Swaps in a minibinder against ribosomal protein uS8

The starting design was a 72-residue minibinder, two helices joined by a loop, and it had no reliably predicted position on its target, small ribosomal subunit protein uS8.

Target sequence: MSTHDPISDLITRIRNAQMRSKSKVSTPGSKMRANVLDVLKAEGYIRGYATVEHPSGRSELEIELKYFDGEPVIREIERVSRPGRRVYASVKNLPRVNNGLGISVLSTPKGIMADHDARDANVGGEVLFTVF

Starting binder sequence: NKAKQLKRITPRTQRVLLRLFIFAGEIFRRKYPKLAGEEKEAYSQSVLKELGEEVQEIQEFFEKAVEKVLAQ

All structures and binding outcomes here were computer predictions, not measurements. Each trial made swaps in the parent sequence, the best design up to that point, and was compared with it. Residues belong to the binder unless labelled as the target's.

Trial 1 made L20I and Y32E in the first helix, where neither residue had a known partner. On the matter of this pair, predicted binding suffered. The binder still had no settled position, so contacts offered no explanation.

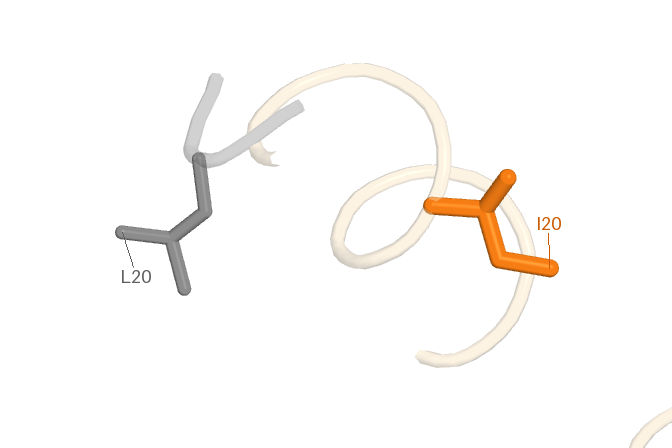
L20I, with the old binder overlaid on the new pose and no target residue near enough to draw; close-ups show old side chains gray, new ones orange and target residues blue. Only one of the repeated predictions is pictured each time, with dashes for its possible hydrogen bonds; the description keeps to bonds found in a majority of the models.

Trial 2 made R12D and R15I, replacing first-helix arginines that also lacked defined contacts. The takeaway was that modelled binding deteriorated. Placement stayed uncertain, though losing positive charge may have hurt.

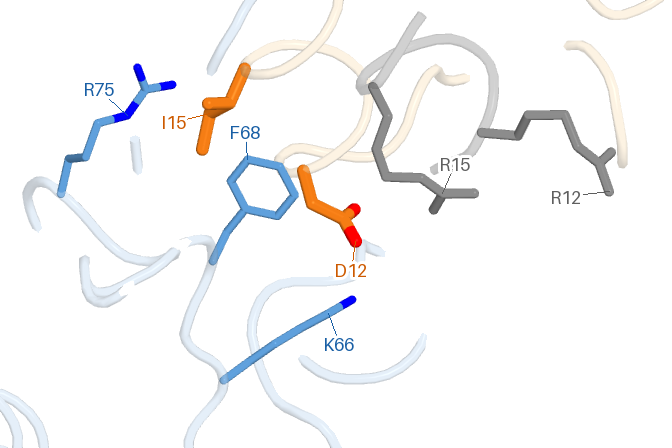
R12D and R15I, with the old binder overlaid on the new pose, near target K66, F68 and R75.

Trial 3 made A36S in the loop and F61N in the second helix, neither with an established partner. Binding with these swaps was predicted to improve, and both were kept. The binder now had a defined position, but neither new residue steadily touched the target, so any effect was probably indirect.

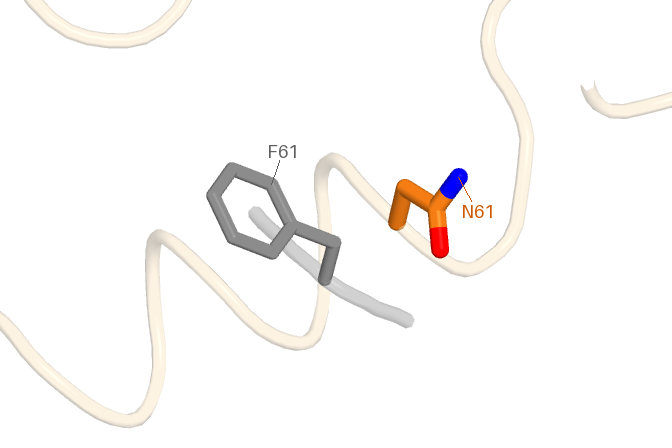
F61N, with the old binder overlaid on the new pose and no target residue near enough to draw.

Trial 4 made I9V and L18K at first-helix positions without lasting target contact. Predicted binding improved greatly, and both swaps were carried forward. V9 stayed clear, while K18 lay against target L101. Elsewhere, L20 moved from target V73 to target F68, and K31 and Y43 engaged target D69. Lysine may have suited the interface edge, offering a greasy stem and a water-friendly tip.

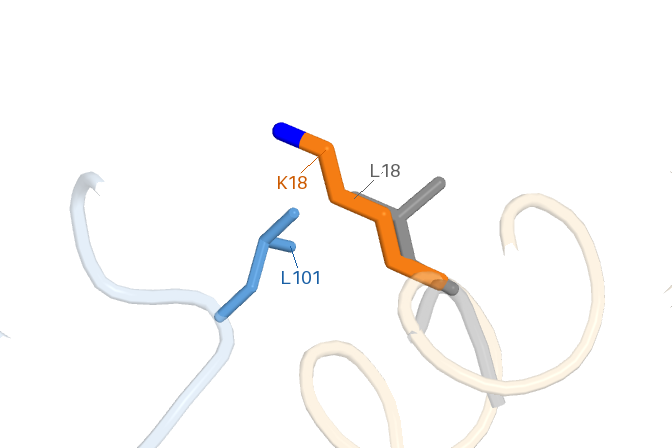
L18K beside target L101.

Trial 5 made R19Y and K31H. R19 had hydrogen-bonded to target Y45 and the backbone of target E43, while K31 formed salt bridges with target D69 and E71. Here, modelled binding suffered badly. The binder lost its defined position, plausibly because neither ring could reproduce the reach and charge of the old side chains.

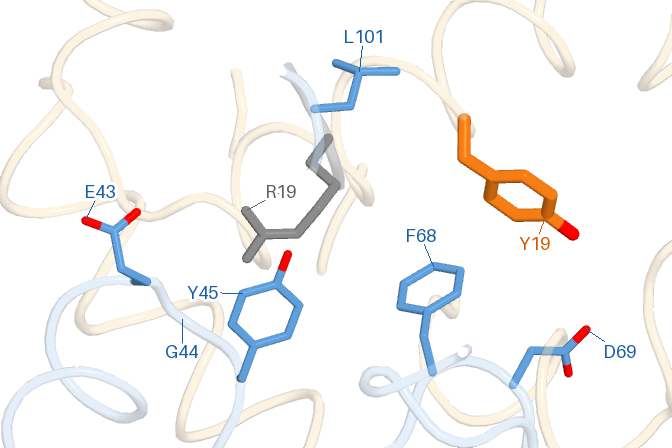
R19Y, overlaid on the earlier design's pose, near target E43, Y45 and L101.

Trial 6 made F23H and E26G. F23 had rested against target F68, E71, P72, V73 and R75, and E26 formed a salt bridge with target R75. The takeaway was a steep fall in predicted binding. Placement became uncertain, perhaps because glycine loosened the first helix, though either swap could have contributed.

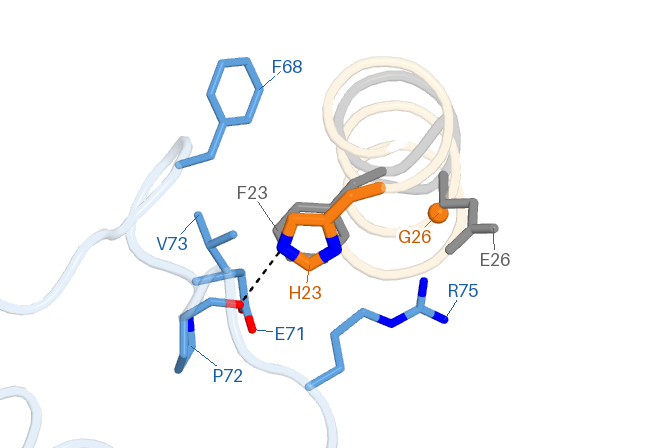
F23H and E26G near target F68, E71, P72, V73 and R75.

Trial 7 paired F23H, at that same broad contact, with R29K, at a position off the interface. Binding with this pair improved in the model, and both entered the parent sequence. H23 leaned only on target R75, while V16 reached target G44 and R19 gained bonds to target E43 and L101. The smaller ring may have let the helix seat differently. The result pointed suspicion for the previous loss toward E26G.

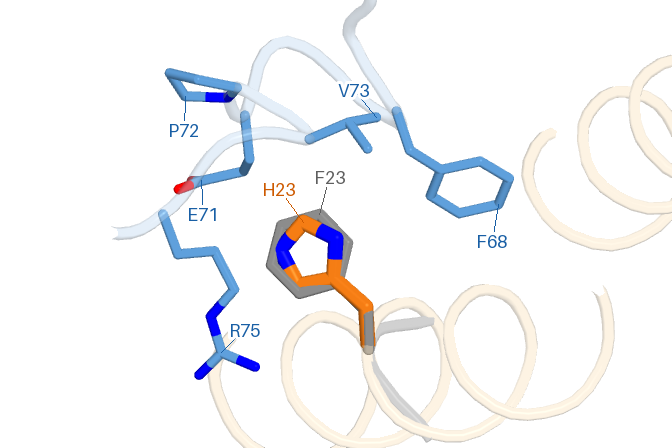
F23H near target F68, E71, P72, V73 and R75.

Trial 8 made H23F and E26G, changing two residues that contacted target R75. For this combination, predicted binding suffered heavily, and the binder again had no dependable position. Glycine at 26 had now fared poorly with either ring at 23, consistent with a weakened helix.

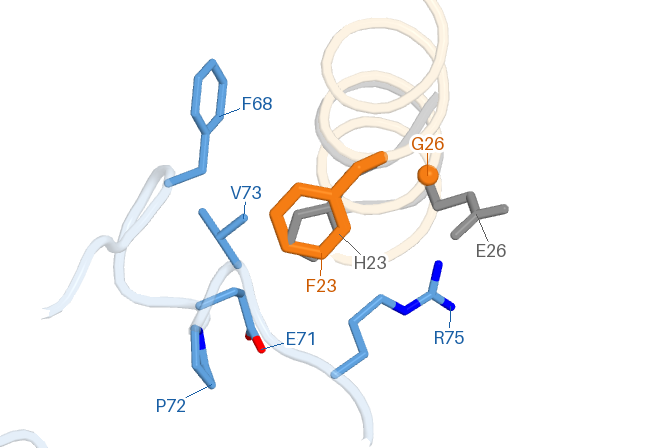
H23F and E26G near target F68, E71, P72, V73 and R75.

Trial 9 made K18L and R30M. K18 had touched target L101, and R30 formed a salt bridge with target E71. The upshot was that modelled binding deteriorated sharply. Both replacements still touched those partners, but M30 could not pair charges. Greasy contact alone seemed a poor substitute at one or both positions.

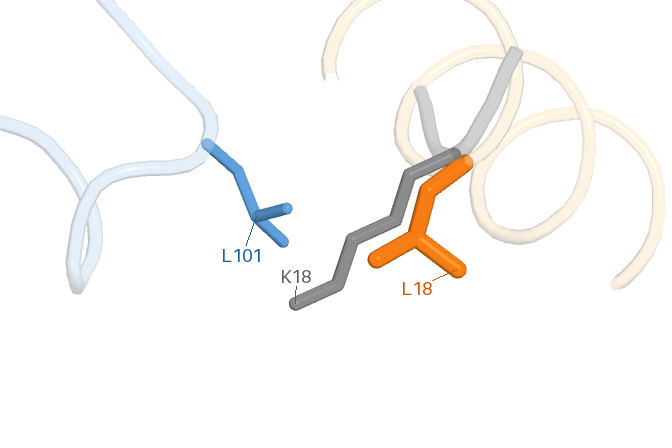
K18L beside target L101.

Trial 10 made R8L and R30E. R8 had grazed target D117, D120 and A121, and R30 was paired with target E71. Binding with these swaps was predicted to worsen. Neither replacement held a steady contact, probably because leucine and glutamate offered no attraction to these acidic patches.

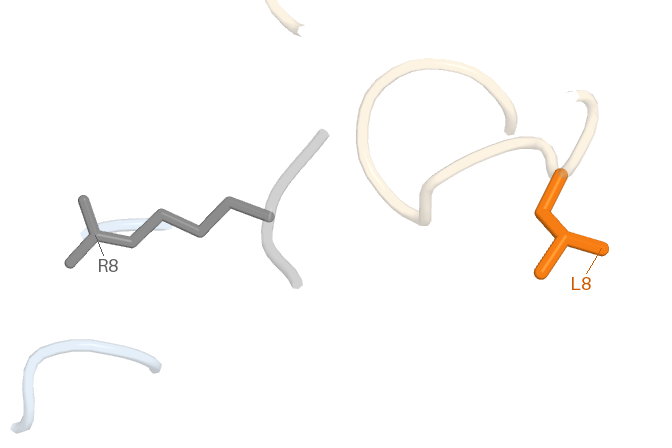
R8L, with the old binder overlaid on the new pose and no target residue near enough to draw.

Trial 11 made R15A and K31P. R15 had formed a salt bridge with target E43 and lain against target H116, while K31 held target D69 and E71. On this pair, predicted binding suffered severely. The binder had no settled placement, likely because both charges were gone and proline tends to break helices.

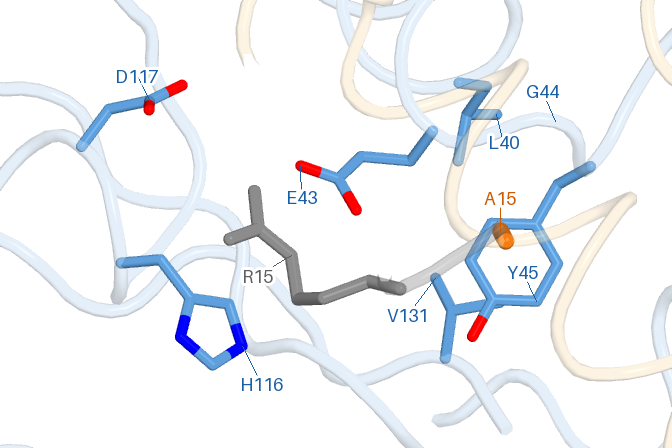
R15A, overlaid on the earlier design's pose, near target E43, H116 and D117.

Trial 12 made H23F, at the contact with target R75, and Q56E, at a second-helix position with no regular partner. The takeaway was a large drop in computed binding. F23 spread across target E71, P72, V73 and R75, but L20 left target F68 and R19 lost its salt bridge to target E43. The bulkier ring may have shifted the helix, although Q56E could not be excluded.

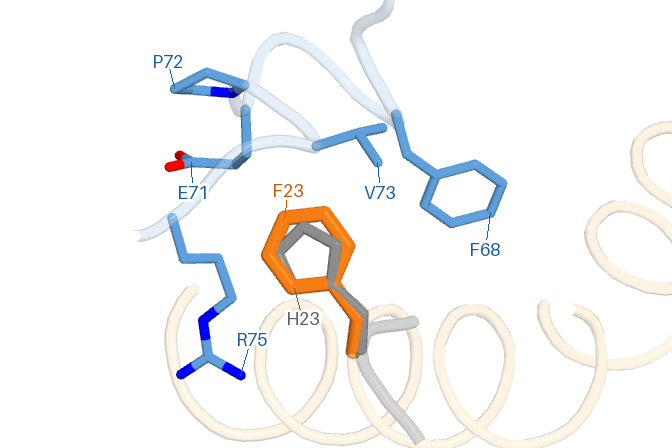
H23F near target F68, E71, P72, V73 and R75.

Trial 13 made R15M and E26Q, replacing the salt-bridge partners of target E43 and R75, respectively. Predicted binding with these swaps worsened greatly. M15 still touched target H116 and Q26 hydrogen-bonded to target R75, but both charge pairs were gone, and losing either could have been responsible.

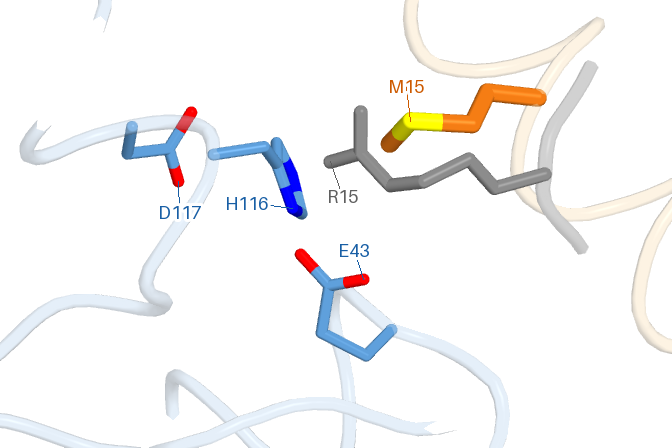
R15M near target E43, H116 and D117.

Trial 14 made P11A and V16I. P11 had no lasting contact, and V16 sat against target E43 and G44. On this pair, modelled binding improved, and both swaps were kept. I16 touched target E43, while R8 settled against target D120, R12 bonded to the backbone of target A42, and R15 bonded to target H116. A11 made no steady contact, but removing proline may have firmed up this stretch of helix.

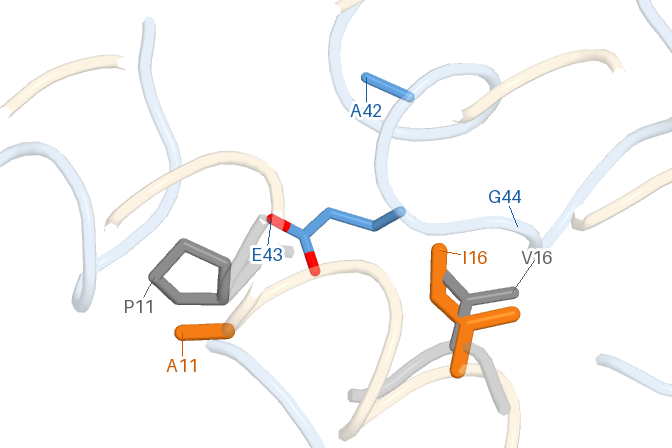
V16I and P11A near target A42, E43 and G44.

Trial 15 made K18R and L51M, at contacts with target L101 and F68, respectively. The takeaway was that predicted binding held about steady, so the parent sequence stayed. Both replacements kept their partners, presumably because each preserved the old chemistry.

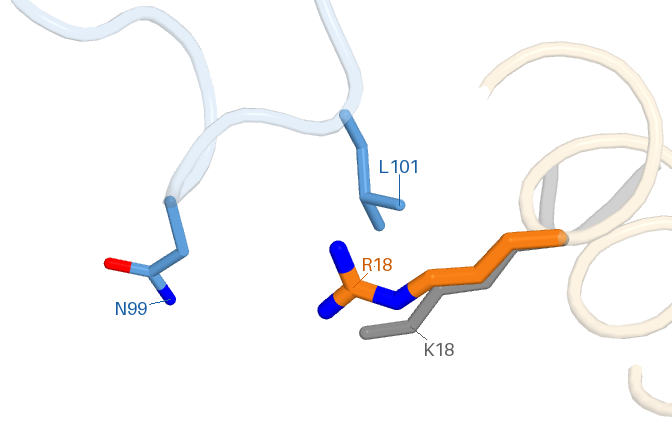
K18R near target N99 and L101.

Trial 16 made R12E and I16M. R12 had bonded to the backbone of target A42, and both residues touched target E43. Binding with these swaps was expected to worsen. M16 kept its contact, but E12 sat close to the acidic target E43 and D117, making repulsion the likely cause.

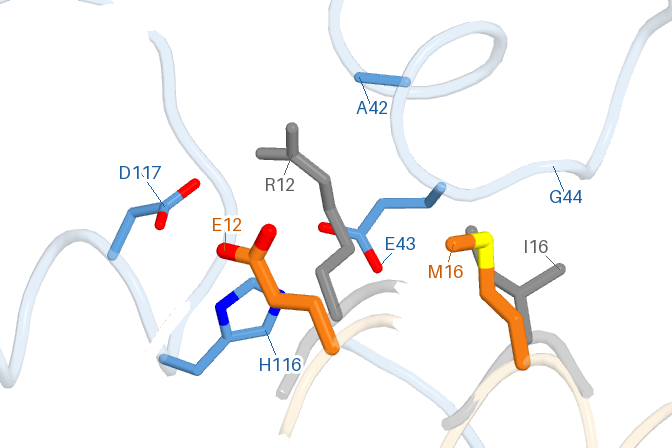
R12E and I16M near target A42, E43 and D117.

Trial 17 made I16H and E50F. I16 had rested on target E43, while E50 touched target F68 and bonded to the backbone of target D69, despite their like charges. Here, predicted binding suffered greatly. H16 only brushed target E43 and G44, and F50 kept the contact with target F68 but lost the hydrogen bond. R12 and R19 also lost backbone bonds, suggesting that the binder sat less snugly.

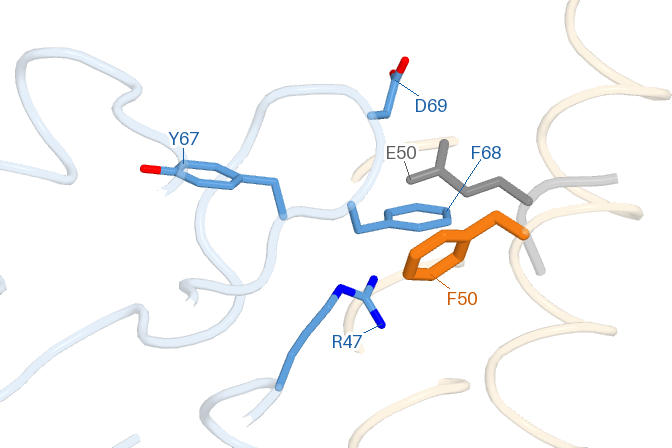
E50F near target R47, Y67, F68 and D69.

Trial 18 made E26K and A65D. E26 had been paired with target R75, and A65 lay off the interface. The takeaway was that modelled binding held roughly steady, and neither swap was kept. K26 put a like charge beside target R75 at little apparent cost. That salt bridge therefore seemed dispensable, pointing to glycine itself and to R15M as likelier causes of the earlier losses.

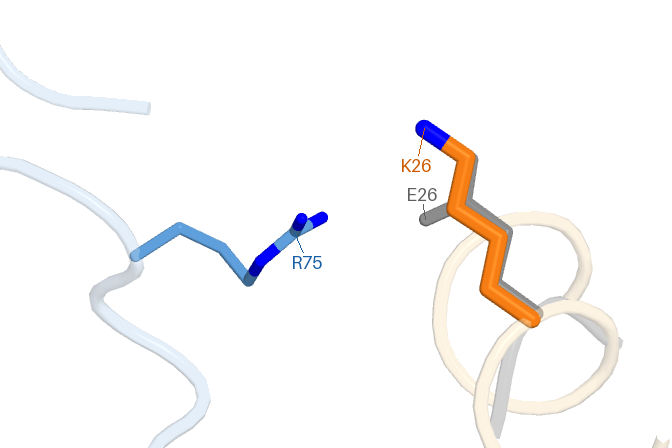
E26K beside target R75.

Trial 19 made Y43F and E50Y in the second helix, where both residues had hydrogen-bonded to target D69. Predicted binding with these swaps worsened sharply. F43, lacking a hydroxyl, only skimmed target D69, and Y50 touched target F68 without making the backbone bond. Losing those bonds probably outweighed any benefit from an added ring.

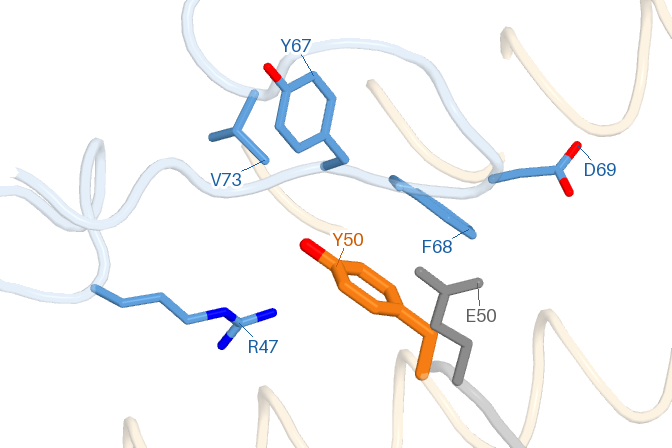
E50Y near target R47, Y67, F68, D69 and V73.

The best design came from trial 14 and carried I9V, P11A, V16I, L18K, F23H, R29K, A36S and F61N. It had a confidently modelled interface and far better predicted binding than the start.

Final binder sequence: NKAKQLKRVTARTQRILKRLFIHAGEIFKRKYPKLSGEEKEAYSQSVLKELGEEVQEIQENFEKAVEKVLAQ

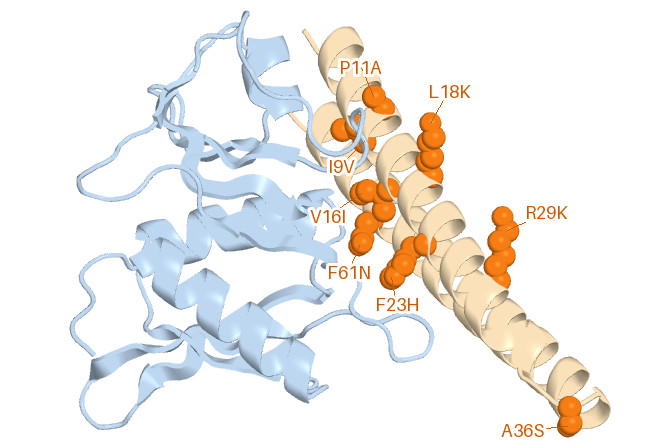
The final complex, with the target pale blue, the binder pale orange and side chains that differ from the start as orange spheres.

Because swaps came in pairs, preferences at single positions remained inferences. The predictions favored a first helix rich in long, positive side chains: R8 by target D120, R12 and R15 around target A42, E43 and H116, R19 bonding to target Y45 and nearby backbone, and R30 and K31 at the acidic target loop holding D69 and E71. They also favored lysine or arginine at 18 beside target L101, isoleucine at 16, and histidine over phenylalanine at 23.

In the favored design, L20, A24, V47 and L51 gave target F68 nonpolar surroundings, while Y43 and E50 hydrogen-bonded to target D69. E54 and E57 paired with target R47, though neither was varied. The predictions went against neutral or acidic replacements for the positive interface residues, glycine or proline within the first helix, and aromatic rings that sacrificed the hydrogen bonds at 43 and 50.